# An antibody Fv against a PIN family toxin

The target was a bacterial PIN family protein, the toxin component of a toxin-antitoxin system. Its binding site consisted mainly of helices, together with a short connecting loop.

Target sequence: MKIFTDTNVLVSAFTARGLCADLLEVILADHQLITGEIVLTELERVLTKKLNVPQNKVSKTLLFLRKYQIEPIPDKPSDVKVRDEDDRCVLESALRAKADILVTGDKDLLVIANNVPQLKIISPRGFWELLKE

Starting Fv: VH: QVQLVQSGAEVKKPGASVKVSCKGSGYTSEILNLHWVRQAPGQRLEWIGEIIFFIEFAKYNQKFKGRVTLTVDISASTAYMELSSLRSEDTAVYYCARFAVTFDYGGDIWGQGTLVTVSS VL: DVVMTQSPLSLPVTPGEPASISCRSSQSLVDSDGDNLLNWYLQKPGQSPQLLIYGASNRASGVPDRFSGSGSGTDFTLKISRVEAEDVGVYYCMQLLEDPLTFGQGTKVEIK

In silico complex, binder last:
């Protein structure tokens, strides 16, 4: 499956043991990792500014992720109403990438999941439950 | 199937360094975190640190106070643990491992262990 | 550091009888997702540790159903419903929530 990951999932996977790290290993092993330029921009900001990760390690992280499909920033955000403009761009990026699943911890995206029938929008826990089946 | 194969036993003098290798057989990019653990004779297991394989982001047990360095060679599918300024209390079996945390995707994988003996 | 305390430290058993091992942590092992980050291991003589239970209560693949884990927060239990001769060795709990990762003292299970 084509799995689009957002910033919070990637930050959790690279900085903490737990669900997101385990899920990223599954995606890398058995699925196709996809993300977007808007996600990589936010990831760099969070790692450098909020978590004080050294720039050389941040650069290596971004270089690793660029080996996978990175959707360009869309010229227009999604028509689907989401409170945050950046979330609309994340959603549009996942749709344009033709992702099967958008894995996100963002509640603003999760609450509108039923409005986007062509894309499964689920939490990291929801994705883990799906893999258990 | 992924296996972790470690380098052979080492005998070192106090003040020297040791570098233990851990090579993945069938090893792929799906192993994100690799841990190092040691066990002195008759003692409990002790965590040394972990490394995120592809970005070489390492975390260390502060007990070792900068004596340990974790690295990877992705092209060789091999991780390394270097422990410097060796003391007699560093005599232990050293393991590399991948841990299951929240679900059993691939399970735990442990190397066979490397005995490091520090004696004068 | 999170201190992990096992009880008992030595457990002589008769084959066919149940066994129970306690593990207590100095702080809660519940993560932000509600998972208990505690694993149980068996180390047989001369071998690497073998995973039995992950996430406090989930049996690892290939582990016999006579092994079960329970507990939450700070108090955890490993049970063997009917001990077999192959179950001898040292059992460890390990917490994975806080750095440094820490192990219990070990419980040596042996046939009496």
């Amino acid at each position: 499956m084509k799995i689009f990951t957002d910033t919070n999932v990637l930050v959790s996977a690279f900085t903490a043991r737990g669900l997101c790290a385990d899920l990223l290993e599954v995606i890398l092993a058995d699925h196709q990792l996809i993300t977007g330029e808007i996600v990589l921009t936010e990831l760099e900001r969070v790692l450098t500014k909020k978590l004080n990760v050294p720039q050389n390690k941040v650069s290596k992280t971004l270089l690793f992720l660029r080996k996978y499909q990175i959707e360009p920033i869309p010229d227009k955000p999604s028509d689907v109403k989401v409170r945050d403009e950046d979330d609309r761009c994340v959603l549009e990026s996942a749709l344009r990438a033709k992702a099967d699943i958008l894995v996100t911890g963002d509640k603003d995206l999760l609450v509108i999941a039923n409005n986007v029938p062509q894309l499964k929008i689920i939490s990291p826990r929801g994705f883990w439950e799906l893999l258990k089946e | 199937q992924v296996q972790l194969v470690q380098s052979g036993a080492e005998v070192k003098k106090p003040g020297a360094s040791v570098k233990v290798s851990c090579k993945g057989s069938g090893y792929t990019s799906e192993i994100l975190n690799l841990h190092w653990v040691r066990q002195a004779p008759g003692q409990r297991l002790e965590w040394i640190g972990e490394i995120i394989f592809f970005i070489e982001f390492a975390k260390y047990n502060q007990k070792f106070k900068g004596r340990v360095t974790l690295t990877v060679d992705i092209s060789a599918s091999t991780a390394y643990m270097e422990l410097s300024s060796l003391r007699s209390e560093d005599t232990a079996v050293y393991y590399c491992a991948r841990f299951a945390v929240t679900f059993d995707y691939g399970g735990d994988i442990w190397g066979q262990g490397t005995l490091v003996t520090v004696s004068s | 550091d999170v201190v992990m305390t096992q009880s008992p430290l030595s457990l002589p058993v008769t084959p066919g009888e149940p066994a129970s091992i306690s593990c207590r942590s100095s702080q809660s092992l519940v993560d932000s997702d509600g998972d208990n980050l505690l694993n149980w291991y068996l180390q047989k003589p001369g071998q690497s540790p073998q995973l039995l239970i992950y996430g406090a209560s989930n049996r690892a693949s290939g582990v016999p159903d006579r092994f079960s884990g329970s507990g939450s927060g700070t108090d955890f239990t490993l049970k063997i419903s009917r001990v077999e001769a192959e179950d001898v060795g040292v059992y460890y709990c390990m917490q994975l929530l806080e750095d440094p990762l820490t192990f219990g003292q070990g419980t040596k299970v042996e046939i009496k």

All structures and changes in binding described here were computed, not measured. Numbering runs sequentially along each chain. Antibody residues are labelled heavy or light, and unlabelled residues belong to the target. Each variant was made from, and compared with, the baseline: the best design up to that point.

## The light chain and neighbouring heavy loops

The first variant combined light D33N, L97I and L101E. Light Asp33 had grazed Leu19 and Arg125, and both leucines had grazed Arg17. Computed binding went down. The complex could not be modelled reliably, leaving the cause unclear.

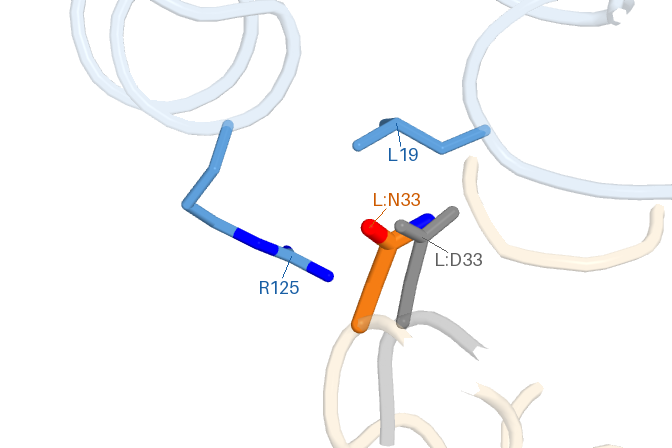
Light D33N beside Leu19 and Arg125, with the old side chain gray, the new one orange and target residues blue. In every panel, a dashed line is a polar contact in that particular model; the text counts only contacts that most of the models share.

Heavy E30D and F54W came with light L96F. The original residues had, respectively, touched Ala29, touched Phe64 and made a backbone hydrogen bond to Arg17. This variant came out behind in the prediction, with no dependable structure to explain why.

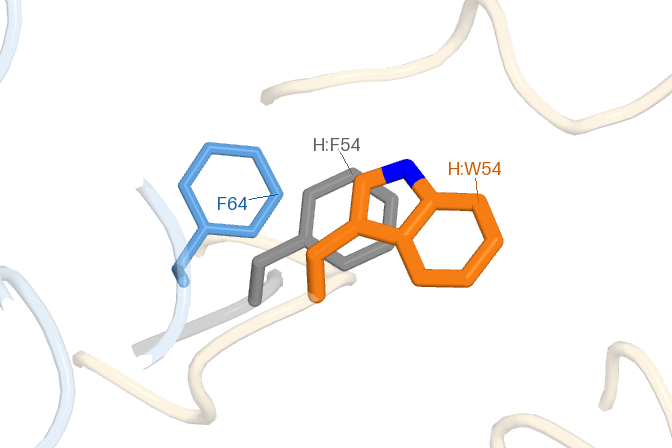
Heavy F54W beside Phe64.

Next were heavy L32N, heavy Y105I and light L101W, the last beside Arg17. Heavy Leu32 had rested against Ala21, Leu24 and Glu25, while heavy Tyr105 had covered Val26 and Ala29 and hydrogen-bonded to Asp30. Predicted binding was greatly reduced. No trustworthy pose emerged, so lost helix packing was only a possible reason.

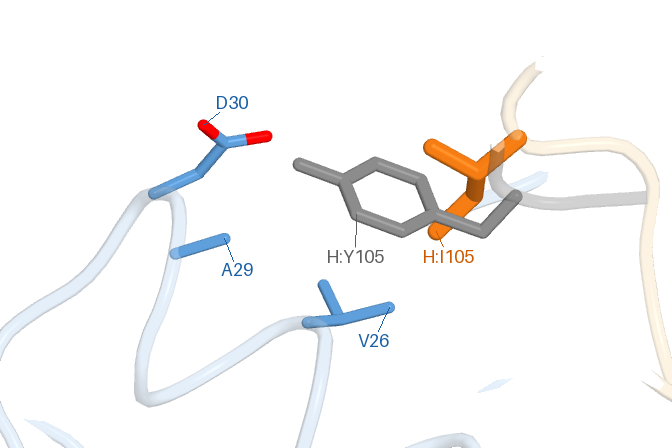
Heavy Y105I, laid onto the baseline pose, with Val26, Ala29 and Asp30.

Light L101D alone replaced a leucine that just reached Arg17. Predicted binding was essentially unchanged. The aspartate formed a salt bridge with Arg17, but heavy Glu56 lost its bridge to Lys60, perhaps cancelling the gain. The starting Fv remained the baseline.

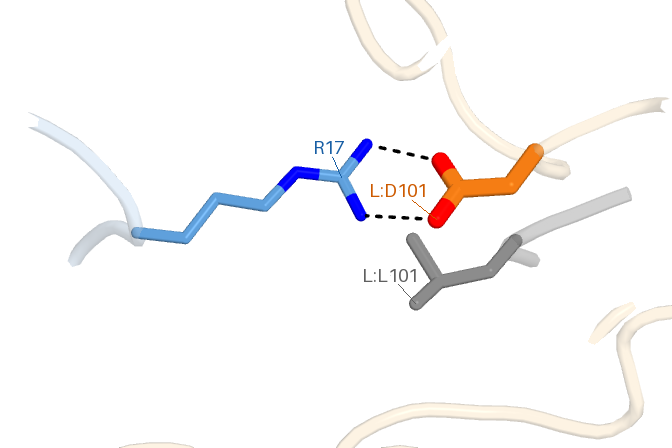
Light L101D beside Arg17.

## The Glu25 helix and its surroundings

Heavy E30W replaced a glutamate lying against Ala29. Computed binding went up, and this variant became the baseline. The tryptophan spread across Glu25, Leu28 and Ala29, while heavy Tyr27 gained contact with Ala29 and a hydrogen bond to the Leu28 backbone. A broad ring probably suited this helix better than a negative charge near Glu25.

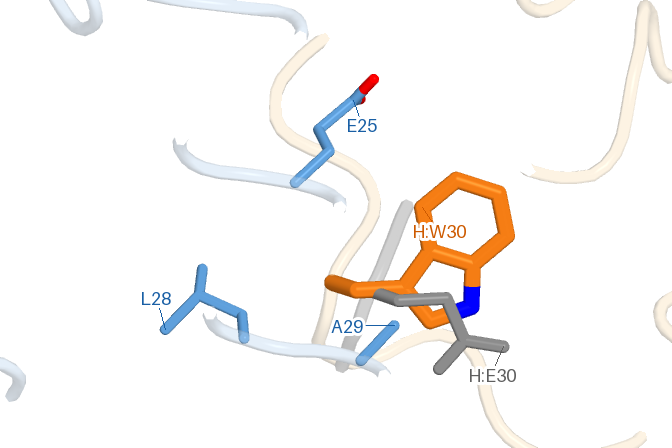
Heavy E30W with Glu25, Leu28 and Ala29.

Heavy E50P, heavy R98E and light D35L altered the salt-bridge partners of Arg17, Glu25 and Arg125, respectively. The combination came out far behind in the prediction. All three bridges disappeared, and heavy Glu98 faced the like charge of Glu25. Packing of light Leu35 against Arg125 and Trp128 apparently could not compensate.

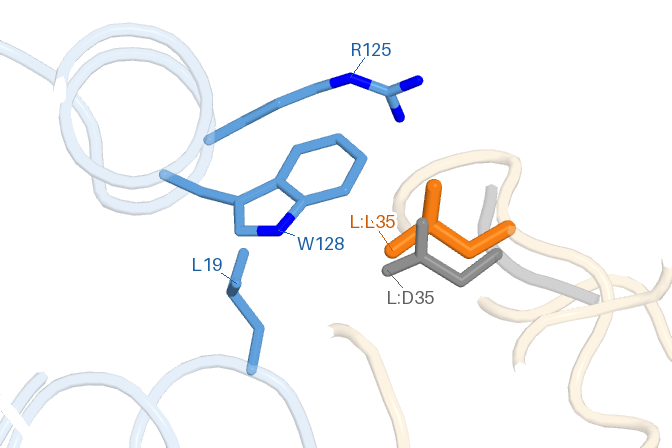
Light D35L with Leu19, Arg125 and Trp128.

Heavy W30N exchanged the ring covering Glu25, Leu28 and Ala29 for a small amide. Predicted binding was reduced. Asparagine scarcely reached those residues, and the heavy Tyr27 contacts vanished, suggesting that tryptophan had contributed surface coverage beyond simply removing a charge.

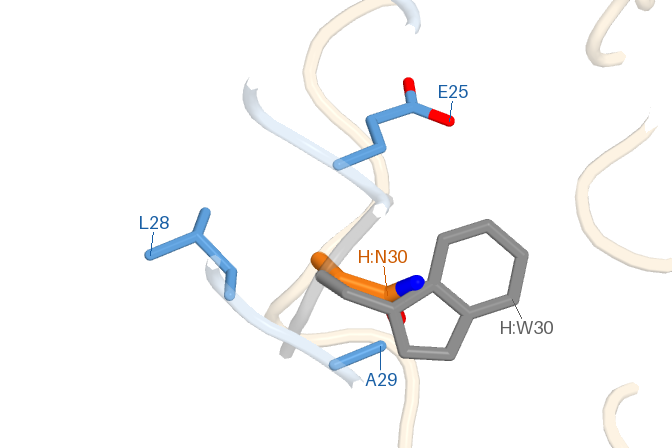
Heavy W30N with Glu25, Leu28 and Ala29.

Heavy F54L changed a phenylalanine that leaned on Phe64. Computed binding held about level, and the mutation was not kept. Leucine still met Phe64, adding contact with Phe14 and a backbone hydrogen bond to Thr61, so an aromatic ring seemed dispensable here.

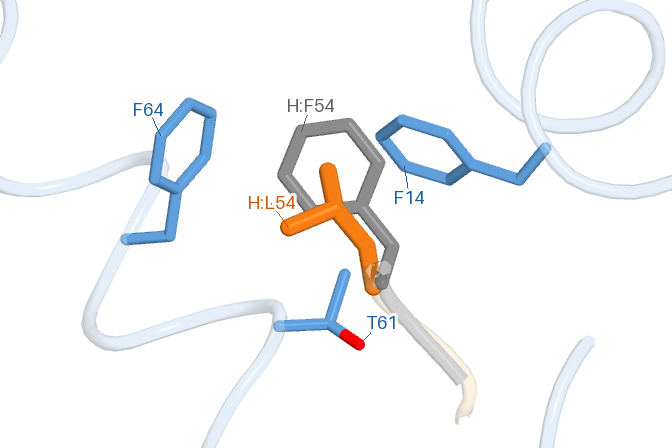
Heavy F54L with Phe14, Thr61 and Phe64.

Another variant joined heavy W30T, I52V and T102H. The tryptophan had covered Glu25, Leu28 and Ala29, the isoleucine had brushed Phe14, and the threonine had touched Gly18 and hydrogen-bonded to Asp22 and Trp128. Computed binding went down. Heavy Val52 settled against Phe14, but heavy Thr30 no longer packed against Glu25, and heavy His102 lacked the side-chain bond to Asp22. Either loss could have mattered.

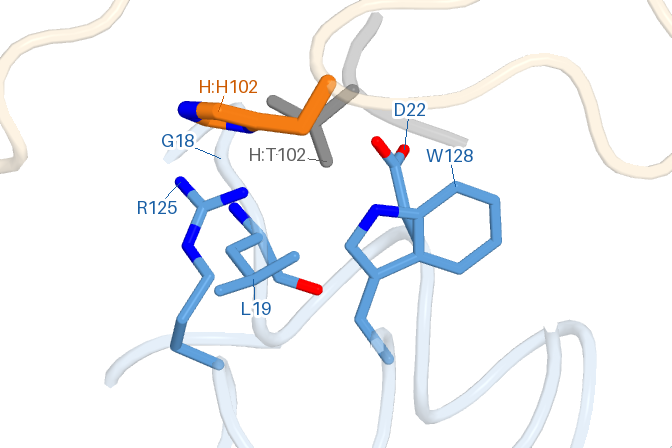
Heavy T102H with Gly18, Leu19, Asp22, Arg125 and Trp128.

Heavy L32Y enlarged the residue lying against Ala21, Leu24 and Glu25. The prediction showed little change, so leucine stayed. Tyrosine reached Phe14 and hydrogen-bonded to the Ala13 backbone, but its own backbone bond to Glu25 was missing, as was the bond from heavy Tyr27 to Leu28. The exchange appeared roughly even.

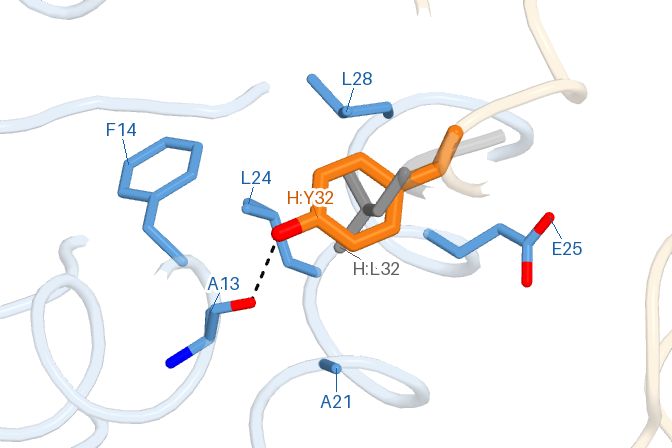
Heavy L32Y with Ala13, Phe14, Ala21, Leu24, Glu25 and Leu28.

Heavy I31N altered a residue in only marginal contact with Glu25. Predicted binding was reduced. Asparagine was equally marginal, but neighbouring heavy Leu32 lost its backbone hydrogen bond to Glu25. Isoleucine may have helped hold the loop in shape.

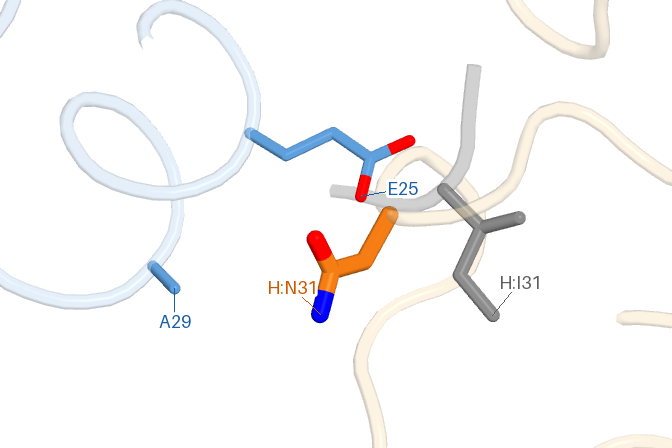
Heavy I31N with Glu25 and Ala29.

Heavy R98Q neutralised the arginine that formed a salt bridge with Glu25. It came out behind in the prediction. Glutamine still hydrogen-bonded to Glu25 and no other contacts changed, which suggested that the positive charge itself mattered.

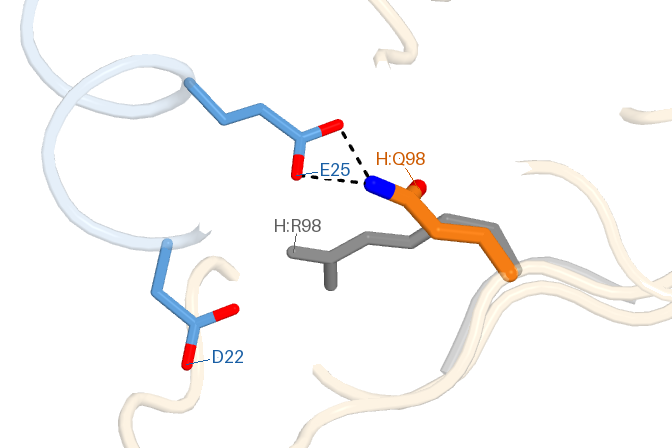
Heavy R98Q with Asp22 and Glu25.

## The Arg17 loop and nearby helices

Heavy N33R put a long, charged side chain where asparagine had made no consistent target contact. Computed binding went up sharply, and the mutation joined heavy E30W in the baseline. Arginine hydrogen-bonded to the backbones of Ala13, Phe14 and Ala16. Its reach and multiple donors probably suited the carbonyl oxygens exposed where the helix gave way to a loop.

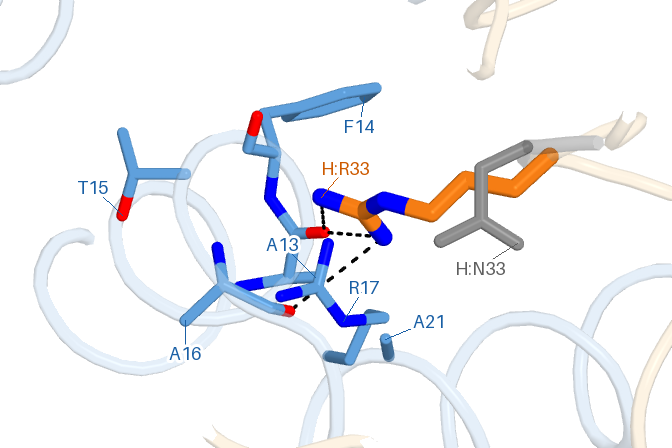
Heavy N33R with Ala13, Phe14, Thr15, Ala16, Arg17 and Ala21.

Heavy V101H replaced a valine that skimmed Gly18 and Asp22. With predicted binding about unchanged, valine was retained. Histidine lay against Arg17 and Asp22 and hydrogen-bonded to the latter, but the cost of taking polar groups out of water may have offset this.

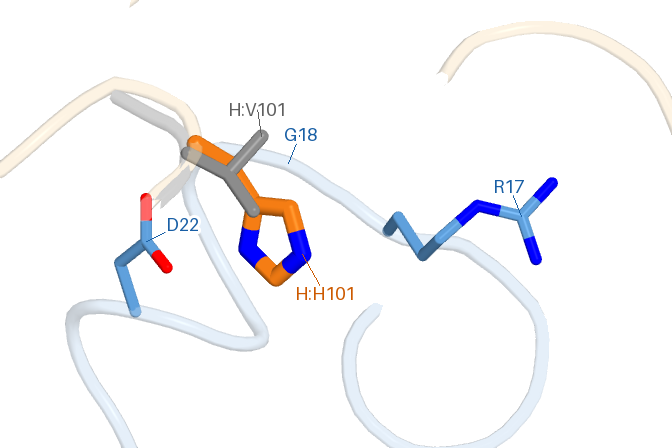
Heavy V101H with Arg17, Gly18 and Asp22.

Heavy F53L, F54P and F103I replaced three phenylalanines. The first had lacked a stable target contact, the second had met Phe64, and the third had spanned Asp22, Val26, Trp128, Leu131 and Lys132. The variant came out ahead in the prediction and became the baseline.

Heavy Leu53 remained out of steady contact, and heavy Pro54 still met Phe64. Heavy Ile103 kept the backbone bond to Asp22 while fitting against Asp22, Leu23 and Trp128. Heavy Arg33 lost its bond to Phe14. These contacts did not readily explain the gain, and no single mutation could be credited.

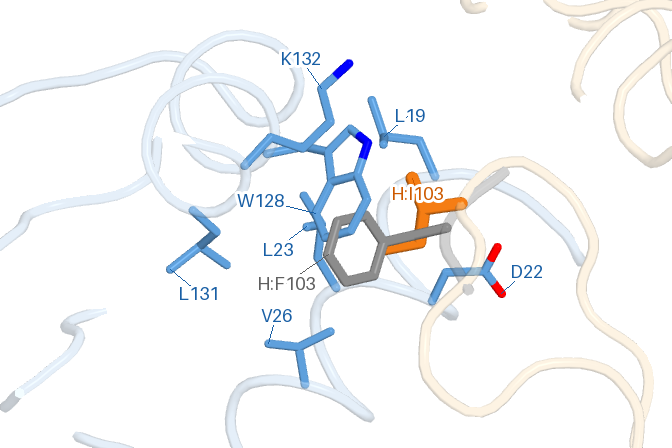
Heavy F103I with Leu19, Asp22, Leu23, Val26, Trp128, Leu131 and Lys132.

Light L97H changed a leucine at the fringe of Arg17. Computed binding stayed about the same, and the baseline stood. Histidine was just as peripheral, probably too distant to matter.

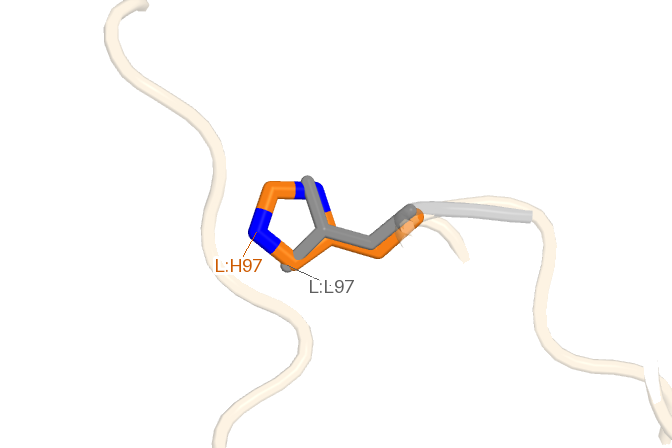
Light L97H, with no target residue near enough to draw.

## The interface as a whole

The best design carried heavy E30W, N33R, F53L, F54P and F103I. Its predicted binding was greatly improved over the start, and its interface was modelled with confidence.

Final Fv: VH: QVQLVQSGAEVKKPGASVKVSCKGSGYTSWILRLHWVRQAPGQRLEWIGEIILPIEFAKYNQKFKGRVTLTVDISASTAYMELSSLRSEDTAVYYCARFAVTIDYGGDIWGQGTLVTVSS VL: DVVMTQSPLSLPVTPGEPASISCRSSQSLVDSDGDNLLNWYLQKPGQSPQLLIYGASNRASGVPDRFSGSGSGTDFTLKISRVEAEDVGVYYCMQLLEDPLTFGQGTKVEIK

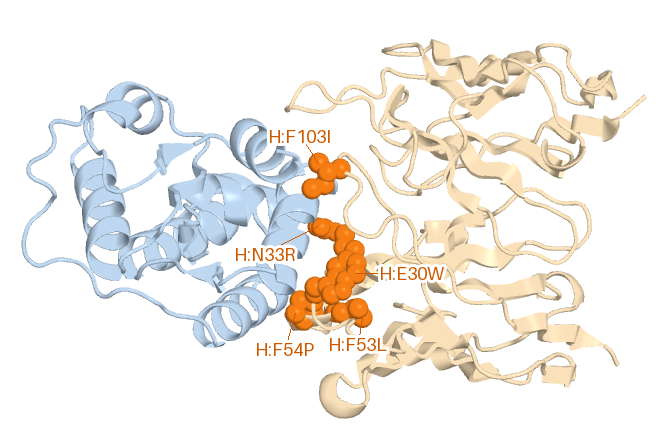
The final complex, with the target pale blue, the antibody pale orange and side chains differing from the start as orange spheres.

The predictions favored arginine at heavy 33 to reach the backbone around Ala13 and Ala16, a broad tryptophan ring at heavy 30 to cover Glu25, Leu28 and Ala29, and a positive charge at heavy 98 opposite Glu25. Heavy Leu32, Thr102 and Tyr105 also lined the Glu25 helix, while acidic heavy Glu50 and light Asp99 paired with Arg17, and light Asp35 with Arg125. The individual importance of these residues was less certain. Smaller nonpolar side chains sufficed at heavy 54 and, in combination, at heavy 53 and 103.

The predictions argued against small polar residues at heavy 30, asparagine at heavy 31, neutralising heavy 98 and removing several salt bridges together. Extra contacts at heavy 32, heavy 101 or light 101 brought no clear computed benefit.